Tuning an antibody against a phage-like protein

The starting design is an antibody Fv, a VH domain paired with a VL domain, that sits on a largely helical, acid-rich face of a phage-like protein. Every structure and binding effect described here, however plausible, is computed rather than measured.

Target: MEIKLDGKTYRTKKIKAAYVREAFELIEYVGERVDLEKLDRMIDFVVQLYDEQFTAEDVYNGLEADALYPTLFGAIIGLTNGITEKLESKNVQPEAAPKS

Starting design: VH: QITLKESGPTLVKPTQTLTLTCTVSGFSITFERINWIRQPPGKALEWLGVIKPADDTKYNAAFMSRLTITKDNSKNQVVLTMNNMDPVDTATYYCARIFLGYTSRGFDYWGQGTLVTVSS VL: DIQMTQSPSSLSASVGDRVTITCKASQDISHKLAWYQQKPGKAPKLLIYDASSRHTGVPDRFSGSGYGTDFTFTISSLQPEDIATYFCQQLKSYPYTFGQGTKLEIK

Predicted starting complex, target first:
């Protein structure tokens, strides 16, 4: 997956499966109501997911205010959705036909 | 109430392996960066290493060959293992959280420290 | 590795005095410096982060400044409870490194 900060694009390298489990736990921790502490945890998780190619300061400086939470949540939920989609494909459609 | 607590104190003979457990309460270590830092008597603090989400680790190169940090998220515990102990490794050992977010940056929570003595 | 050099090593001052401690990095660390207070037998306590920002609950008399390689920590009016060792720490890169500390005593 990738993230764009201040016009520069970063890509994840090899993502360990353990990050998927921790993404599920982080989603539960954050819940529906975010505060500054939860937001900082989300930023730190994303920084770690990208192997510290950028810092938390780069995230705050590289995203517009209204894009901050959606971008972080999108990255975290993207890990969990990838697993869900693979499990659904394996259970329902043994053909190698991708969804569109 | 947030606490980190190192096991010990510990007396170790030269060449033996040190094992310290940091037990955390008040927050989950799952998403945190938990560090081991030591302070030899009367000397500066030395950063040993950190364990991060997904068990990713970074170690100080000076200790890397004999240092392992692991964690168990379900027990909220972080474990330091350091092989081939020497009398120069005598120090107070701390586990500490580093926070590197936007709102604060630094080692904001420390354990009380545990004395490790390596006697010849 | 980034070396952190603190001065002075020890300092004696009276209650109400302004106290100044300096920290020098061996290479540019921008604003990525923290200051800690450590009382005897206790774990360090974070006072200042990003060279000049006070951590939550830290009294106004503690302040920091600097950028790049030269940093200053100031206590504007020394209090009796400020007896401690103070040290800086860089957060620019691994391994994180600490200054050797400044022992502050009251005359």
């Amino acid at each position: 997956m990738e993230i764009k900060l201040d016009g520069k694009t970063y890509r994840t390298k090899k993502i360990k499966a353990a990050y998927v489990r921790e993404a599920f736990e982080l989603i539960e921790y954050v819940g529906e109501r975010v505060d500054l502490e939860k937001l900082d945890r989300m930023i730190d998780f994303v920084v770690q997911l990208y192997d510290e190619q950028f810092t938390a300061e780069d995230v705050y400086n590289g995203l517009e205010a209204d894009a901050l939470y959606p971008t972080l949540f999108g990255a975290i939920i993207g890990l969990t959705n990838g697993i869900t989609e693979k499990l659904e494909s394996k259970n329902v459609q043994p053909e190698a036909a991708p969804k569109s | 109430q947030i606490t980190l607590k190192e096991s010990g104190p510990t007396l170790v003979k030269p060449t033996q392996t040190l094992t310290l457990t940091c037990t955390v309460s008040g927050f989950s270590i799952t998403f945190e960066r938990i560090n081991w830092i030591r302070q030899p008597p009367g000397k500066a603090l030395e950063w040993l290493g950190v364990i991060k989400p997904a068990d990713d680790t970074k170690y100080n190169a000076a200790f890397m060959s004999r240092l392992t940090i692991t964690k168990d998220n379900s027990k909220n515990q972080v474990v330091l293992t350091m092989n081939n102990m020497d009398p120069v490794d005598t120090a107070t050992y701390y586990c500490a959280r580093i926070f590197l977010g936007y709102t604060s940056r630094g080692f904001d929570y420390w354990g009380q420290g545990t004395l490790v003595t390596v006697s010849s | 590795d980034i070396q952190m050099t603190q001065s002075p090593s020890s300092l004696s001052a009276s209650v109400g005095d302004r106290v100044t401690i300096t920290c020098k990095a061996s290479q540019d660390i921008s604003h990525k410096l923290a200051w800690y207070q450590q009382k005897p037998g206790k774990a360090p306590k974070l006072l200042i982060y990003d060279a000049s920002s006070r951590h939550t609950g830290v009294p106004d008399r503690f302040s920091g400044s600097g950028y790049g390689t030269d940093f200053t920590f100031t206590i504007s009016s020394l209090q009796p409870e400020d007896i401690a060792t103070y040290f800086c720490q860089q957060l620019k890169s691994y391994p994180y490194t600490f200054g050797q500390g400044t022992k502050l005593e009251i005359k």

Numbering runs sequentially along each chain rather than following an antibody scheme. VH makes most of the contacts. Its Phe31 rests against target Glu25, Leu26 and Tyr29, its Glu32, Arg33, Lys52 and Asp56 form salt bridges, and its CDR-H3 loop reaches target Asp40, Arg41 and Tyr60. VL adds hydrogen bonds from His31 and Tyr94. Each mutant is built on the best design so far, the incumbent, and compared with it.

1. Q: The swap is VH arginine 33 to tyrosine. The arginine forms salt bridges with target Asp44 and Glu52 and leans on Gln48. True or false: predicted binding falls below the incumbent's. A: True, by a wide margin. No reliable bound structure emerges, probably because a neutral ring cannot replace a positive charge between two carboxylates.

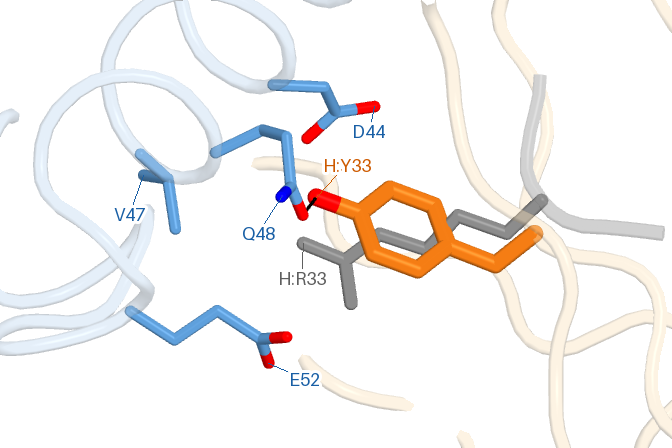
VH arginine 33 to tyrosine, with the old side chain in gray, the new one in orange, and target Asp44, Val47, Gln48 and Glu52 in blue. Only one of the repeated predictions is pictured each time, with dashes for its possible hydrogen bonds; some don't hold up in repeat predictions, and the text doesn't count them.

2. Q: This mutant combines VH arginine 97 to tyrosine with VH tyrosine 102 to arginine. Arg97 lies near the like-charged target Arg41, while Tyr102 touches target Tyr60 and hydrogen-bonds to Asp40 through backbone. Might it be expected to bind more poorly? A: Yes, far poorer binding is expected. Its placement is uncertain, and the two swaps cannot be judged separately.

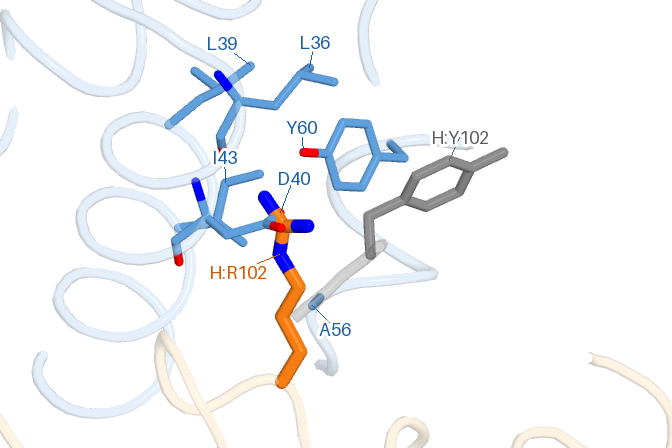
VH tyrosine 102 to arginine, overlaid on the earlier pose near target Asp40 and Tyr60.

3. Q: VH Arg105 has no steady contact with the target. Relative to the incumbent, does arginine 105 to tyrosine give a tighter or a looser predicted binder? A: Tighter, and the swap is carried forward. The tyrosine only grazes target Ala56, but other contacts shift. VH Leu100 meets target Arg41 and VH Ala54 settles against target Glu22, while VH Phe99 leaves target Asp40 and Arg41. The benefit may come indirectly, from a resettled loop.

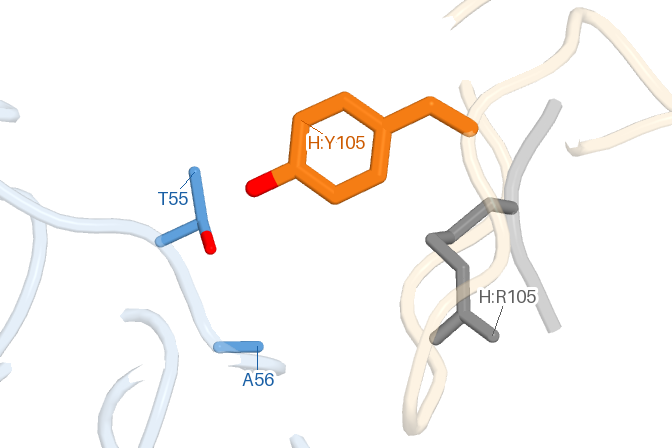
VH arginine 105 to tyrosine, beside target Thr55 and Ala56.

4. Q: VH Asp56 forms a salt bridge with target Lys16 and a hydrogen bond to Tyr19. True or false: with aspartate 56 to phenylalanine, the antibody is no longer predicted to bind as well as the incumbent. A: True, and the drop is large. The ring lies against both target residues, but nonpolar contact appears to be a poor substitute for the carboxylate's polar bonds.

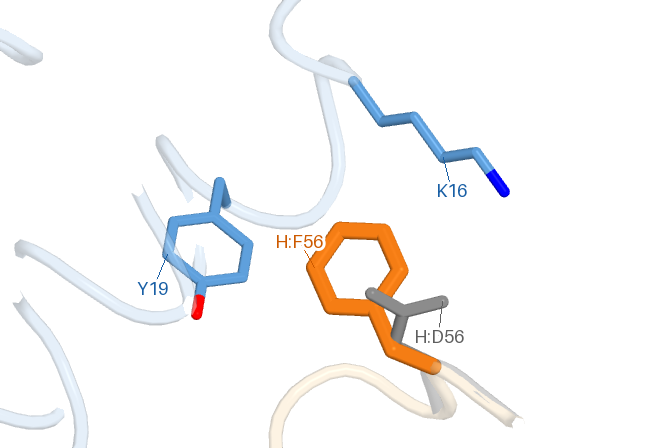
VH aspartate 56 to phenylalanine, with target Lys16 and Tyr19.

5. Q: In the incumbent, VH Arg33 still pairs with target Asp44 and Glu52. Might arginine 33 to asparagine be expected to weaken binding? A: Yes, much weaker binding is expected, with no dependable pose. Asparagine is polar but short and uncharged. Together with the tyrosine mutant, it suggests that this spot needs positive charge with enough reach to meet both acids.

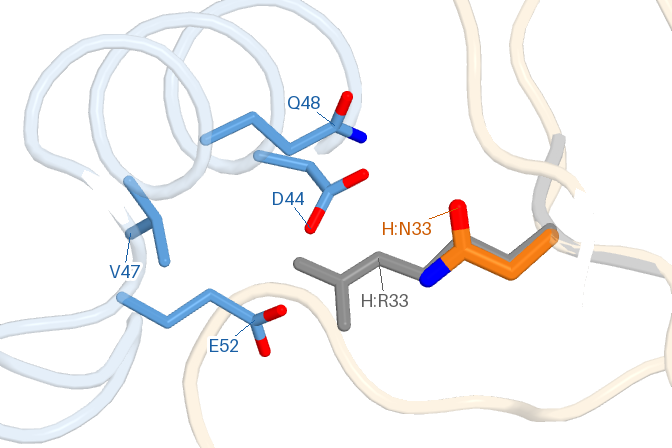
VH arginine 33 to asparagine, overlaid on the earlier pose near target Asp44, Gln48 and Glu52.

6. Q: VH Gly101 just brushes target Asp40 and Ala56. Is the glycine 101 to asparagine mutant modelled as tighter or looser than the incumbent? A: Far looser, with no convincing placement. Such light contacts do not explain the loss. The loop may need glycine's backbone freedom, or may lack room for a side chain.

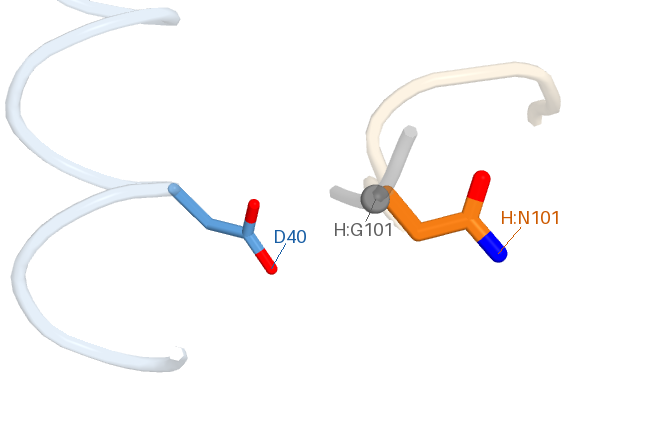
VH glycine 101 to asparagine, next to target Asp40.

7. Q: VH aspartate 56 to methionine comes with VL tyrosine 94 to glutamine. The aspartate bonds to target Lys16 and Tyr19, and the tyrosine touches and hydrogen-bonds to target Glu52. True or false: predicted binding declines. A: True, it is expected to bind less well. Methionine touches the aspartate's partners without the polar bonds, glutamine finds no steady partner, and VL His31 loses its hydrogen bond to target Glu57. Any of these losses could contribute.

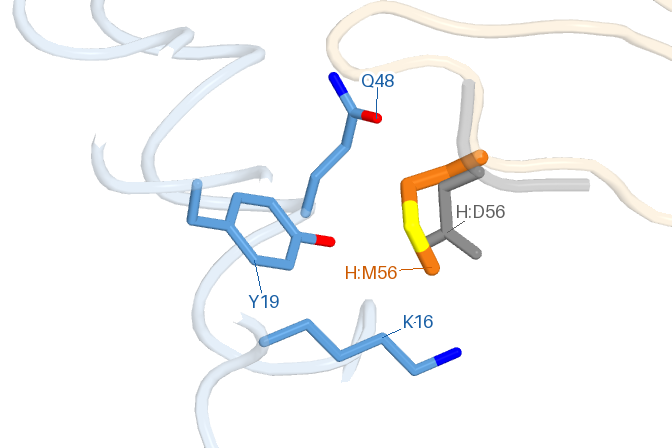
VH aspartate 56 to methionine, with target Lys16, Tyr19 and Gln48.

8. Q: The swaps are VH isoleucine 98 to methionine and VH glycine 106 to serine, at CDR-H3 positions with no steady target contact. Might this mutant be expected to bind more poorly? A: No, it is predicted to bind better, and both swaps join the incumbent. Neither new residue holds on to the target, and VH Asp56 even loses its salt bridge to target Lys16. The contacts leave the gain unexplained, and neither swap can take the credit alone.

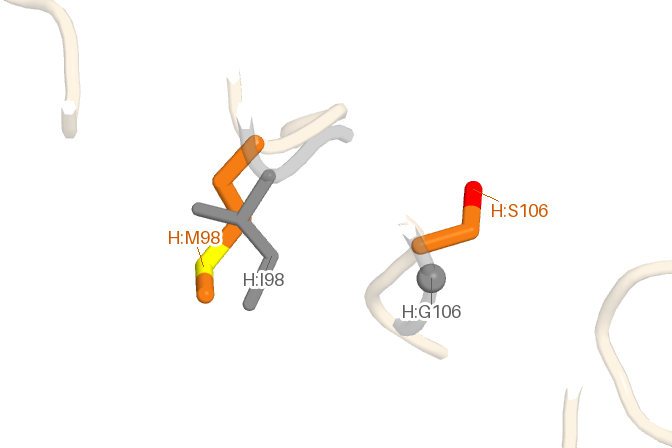
VH isoleucine 98 to methionine and glycine 106 to serine, with no target residue close enough to draw.

9. Q: VH Phe31 now nestles among target Glu22, Glu25, Leu26, Tyr29 and Arg41. Does phenylalanine 31 to arginine make predicted binding tighter or looser? A: Much looser, and no trustworthy complex forms. Despite the nearby glutamates, this patch seems to prefer a hydrophobic ring against its leucine and tyrosine. Target Arg41 may also repel the added charge.

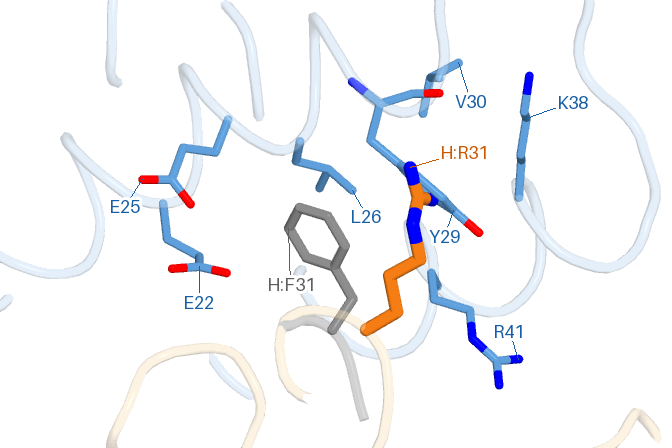
VH phenylalanine 31 to arginine, overlaid on the earlier pose near target Glu25, Leu26, Tyr29 and Arg41.

10. Q: VH phenylalanine 31 to glycine is paired with VH alanine 54 to leucine. The ring occupies the patch just described, and the alanine sits against target Ala18, Tyr19 and Glu22. True or false: modelled binding falls short of the incumbent's. A: True, far short, and the pose is unresolved. Glycine may leave a hole and leucine may crowd a snug site, but this mutant cannot separate the two.

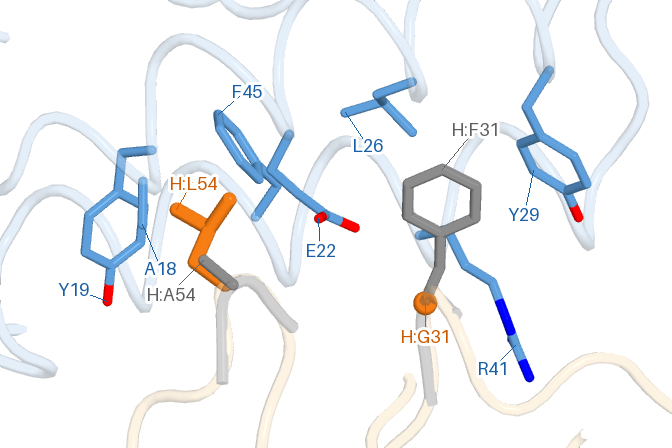
VH phenylalanine 31 to glycine and alanine 54 to leucine, overlaid on the earlier pose near target Ala18, Tyr19, Leu26 and Tyr29.

11. Q: The swap is VH phenylalanine 31 to lysine, again replacing the ring beside target Leu26 and Tyr29. Might poorer binding be expected? A: Yes, the predicted loss is large, with no settled pose. Lysine echoes arginine, suggesting that a flexible positive side chain cannot stand in for the ring's broad nonpolar surface.

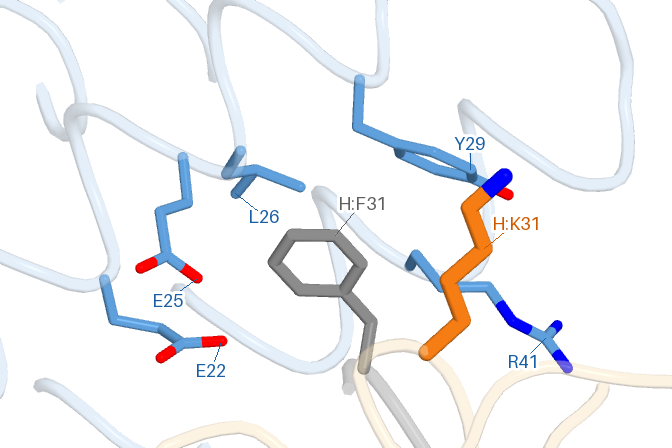
VH phenylalanine 31 to lysine, overlaid on the earlier pose near target Glu22, Glu25, Leu26, Tyr29 and Arg41.

12. Q: VH Leu100 presses against target Arg41 and Asp44. Relative to the incumbent, is leucine 100 to lysine a tighter or a looser binder? A: Far looser by prediction, and it cannot be placed with confidence. Lysine could in principle pair with the aspartate, but it would probably bring its charge close to the arginine and give up leucine's branched packing surface.

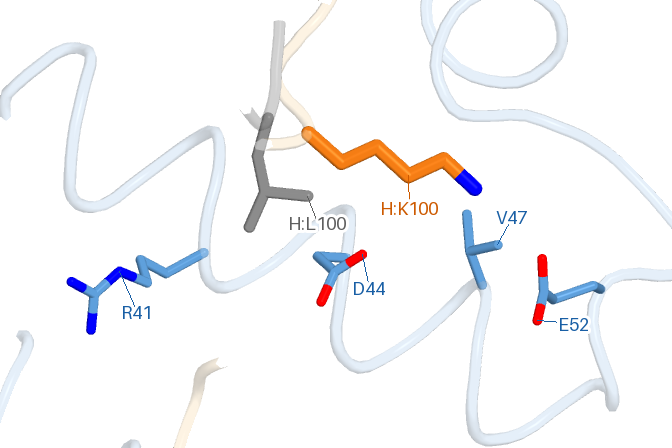
VH leucine 100 to lysine, with target Arg41, Asp44, Val47 and Glu52.

13. Q: VH leucine 100 to phenylalanine comes with VH tyrosine 102 to histidine. The leucine contacts target Arg41 and Asp44. The tyrosine now lies against target Glu57 and Tyr60, bonding backbone to backbone with Glu57 and hydrogen-bonding to Asn61. True or false: predicted binding weakens. A: True, greatly. Phenylalanine reaches target Asp40, Ile43, Asp44 and Ala56, while histidine makes only glancing contacts. Losing the tyrosine's bonds is a plausible cause, though the extra bulk at 100 could also unsettle the loop.

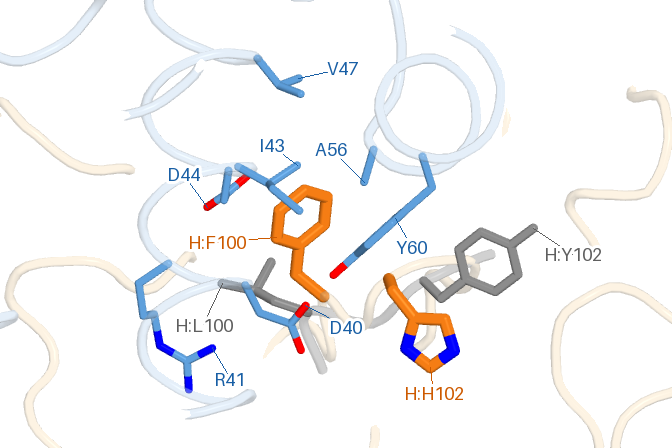
VH leucine 100 to phenylalanine and tyrosine 102 to histidine, near target Asp40, Arg41, Asp44 and Tyr60.

14. Q: The swaps are VH threonine 30 to lysine and VL tyrosine 94 to asparagine. The threonine skims target Glu22 and Glu25, and the tyrosine hydrogen-bonds to target Glu52. Might this mutant be expected to bind more poorly? A: Yes, far poorer binding is expected. Lysine forms salt bridges with Glu22 and Glu25, but asparagine has no lasting contact. VH Phe31 also leaves target Arg41, and VH Tyr102 loses its backbone bond to target Glu57. The new bridges apparently do not offset these losses.

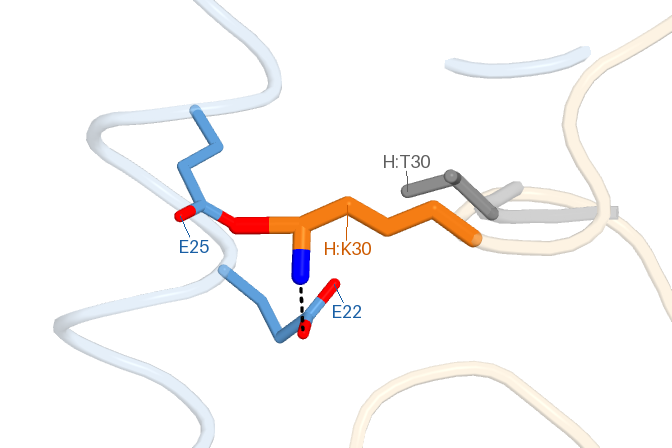
VH threonine 30 to lysine, with target Glu22 and Glu25.

15. Q: VH Pro53 rests against target Glu22 and Gln48. Is proline 53 to glutamate predicted to bind more tightly or more loosely than the incumbent? A: Much more loosely, with no reliable bound structure. The likely trouble is a new negative charge near target Glu22 and Asp44.

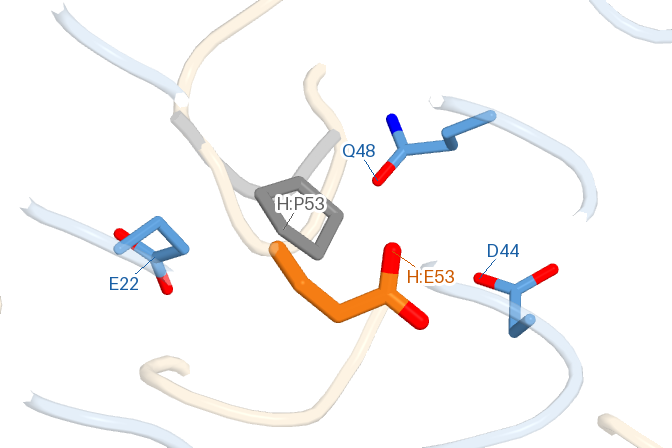
VH proline 53 to glutamate, overlaid on the earlier pose near target Glu22, Asp44 and Gln48.

16. Q: The swap is VH proline 53 to asparagine, at the same spot beside target Glu22 and Gln48. True or false: the antibody is no longer predicted to bind as well as the incumbent. A: False, predicted binding improves, and the swap is kept. Asparagine retains both contacts, adds target Phe45, and makes hydrogen bonds to Gln48, one through backbone. VH Ala54 gains backbone hydrogen bonds to target Lys16 and Glu22, and VH Asp56 recovers its salt bridge. A neutral amide probably suits this site because it can bond without repelling the acids.

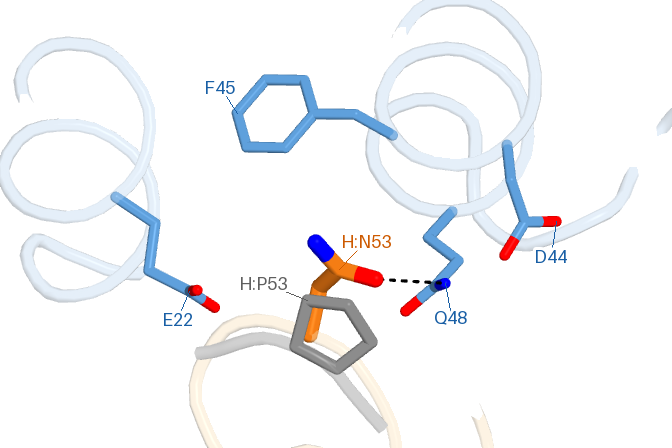
VH proline 53 to asparagine, with target Glu22, Asp44, Phe45 and Gln48.

That mutant is the best design overall, and it is predicted to bind far better than the start. It carries four swaps, all in VH: proline 53 to asparagine, isoleucine 98 to methionine, arginine 105 to tyrosine and glycine 106 to serine.

Final design: VH: QITLKESGPTLVKPTQTLTLTCTVSGFSITFERINWIRQPPGKALEWLGVIKNADDTKYNAAFMSRLTITKDNSKNQVVLTMNNMDPVDTATYYCARMFLGYTSYSFDYWGQGTLVTVSS VL: DIQMTQSPSSLSASVGDRVTITCKASQDISHKLAWYQQKPGKAPKLLIYDASSRHTGVPDRFSGSGYGTDFTFTISSLQPEDIATYFCQQLKSYPYTFGQGTKLEIK

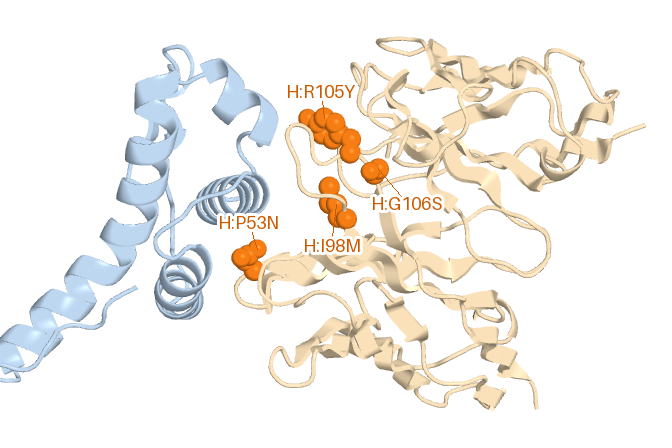
The whole final complex, with the target in pale blue, the antibody in pale orange and the side chains that differ from the start as orange spheres.

So what does this target want? The predictions favor a hydrophobic ring at VH 31 against target Leu26 and Tyr29, and a long positive side chain at VH 33 between target Asp44 and Glu52. They favor a neutral amide at VH 53 to bond with target Gln48, and aspartate at VH 56 beside target Lys16 and Tyr19. In CDR-H3, they favor keeping leucine at 100 and glycine at 101. The small VH Ala54 and the hydrogen-bonding VH Tyr102 and VL Tyr94 also look worth keeping, though each is changed only alongside another swap.

The predictions disfavor positive charge at VH 31 or 100, negative charge at VH 53, and neutral replacements for the charges at VH 33 and 56. Some of the computed gains come from CDR-H3 positions that scarcely meet the target, so these deserve attention as long as the main contacts stay intact.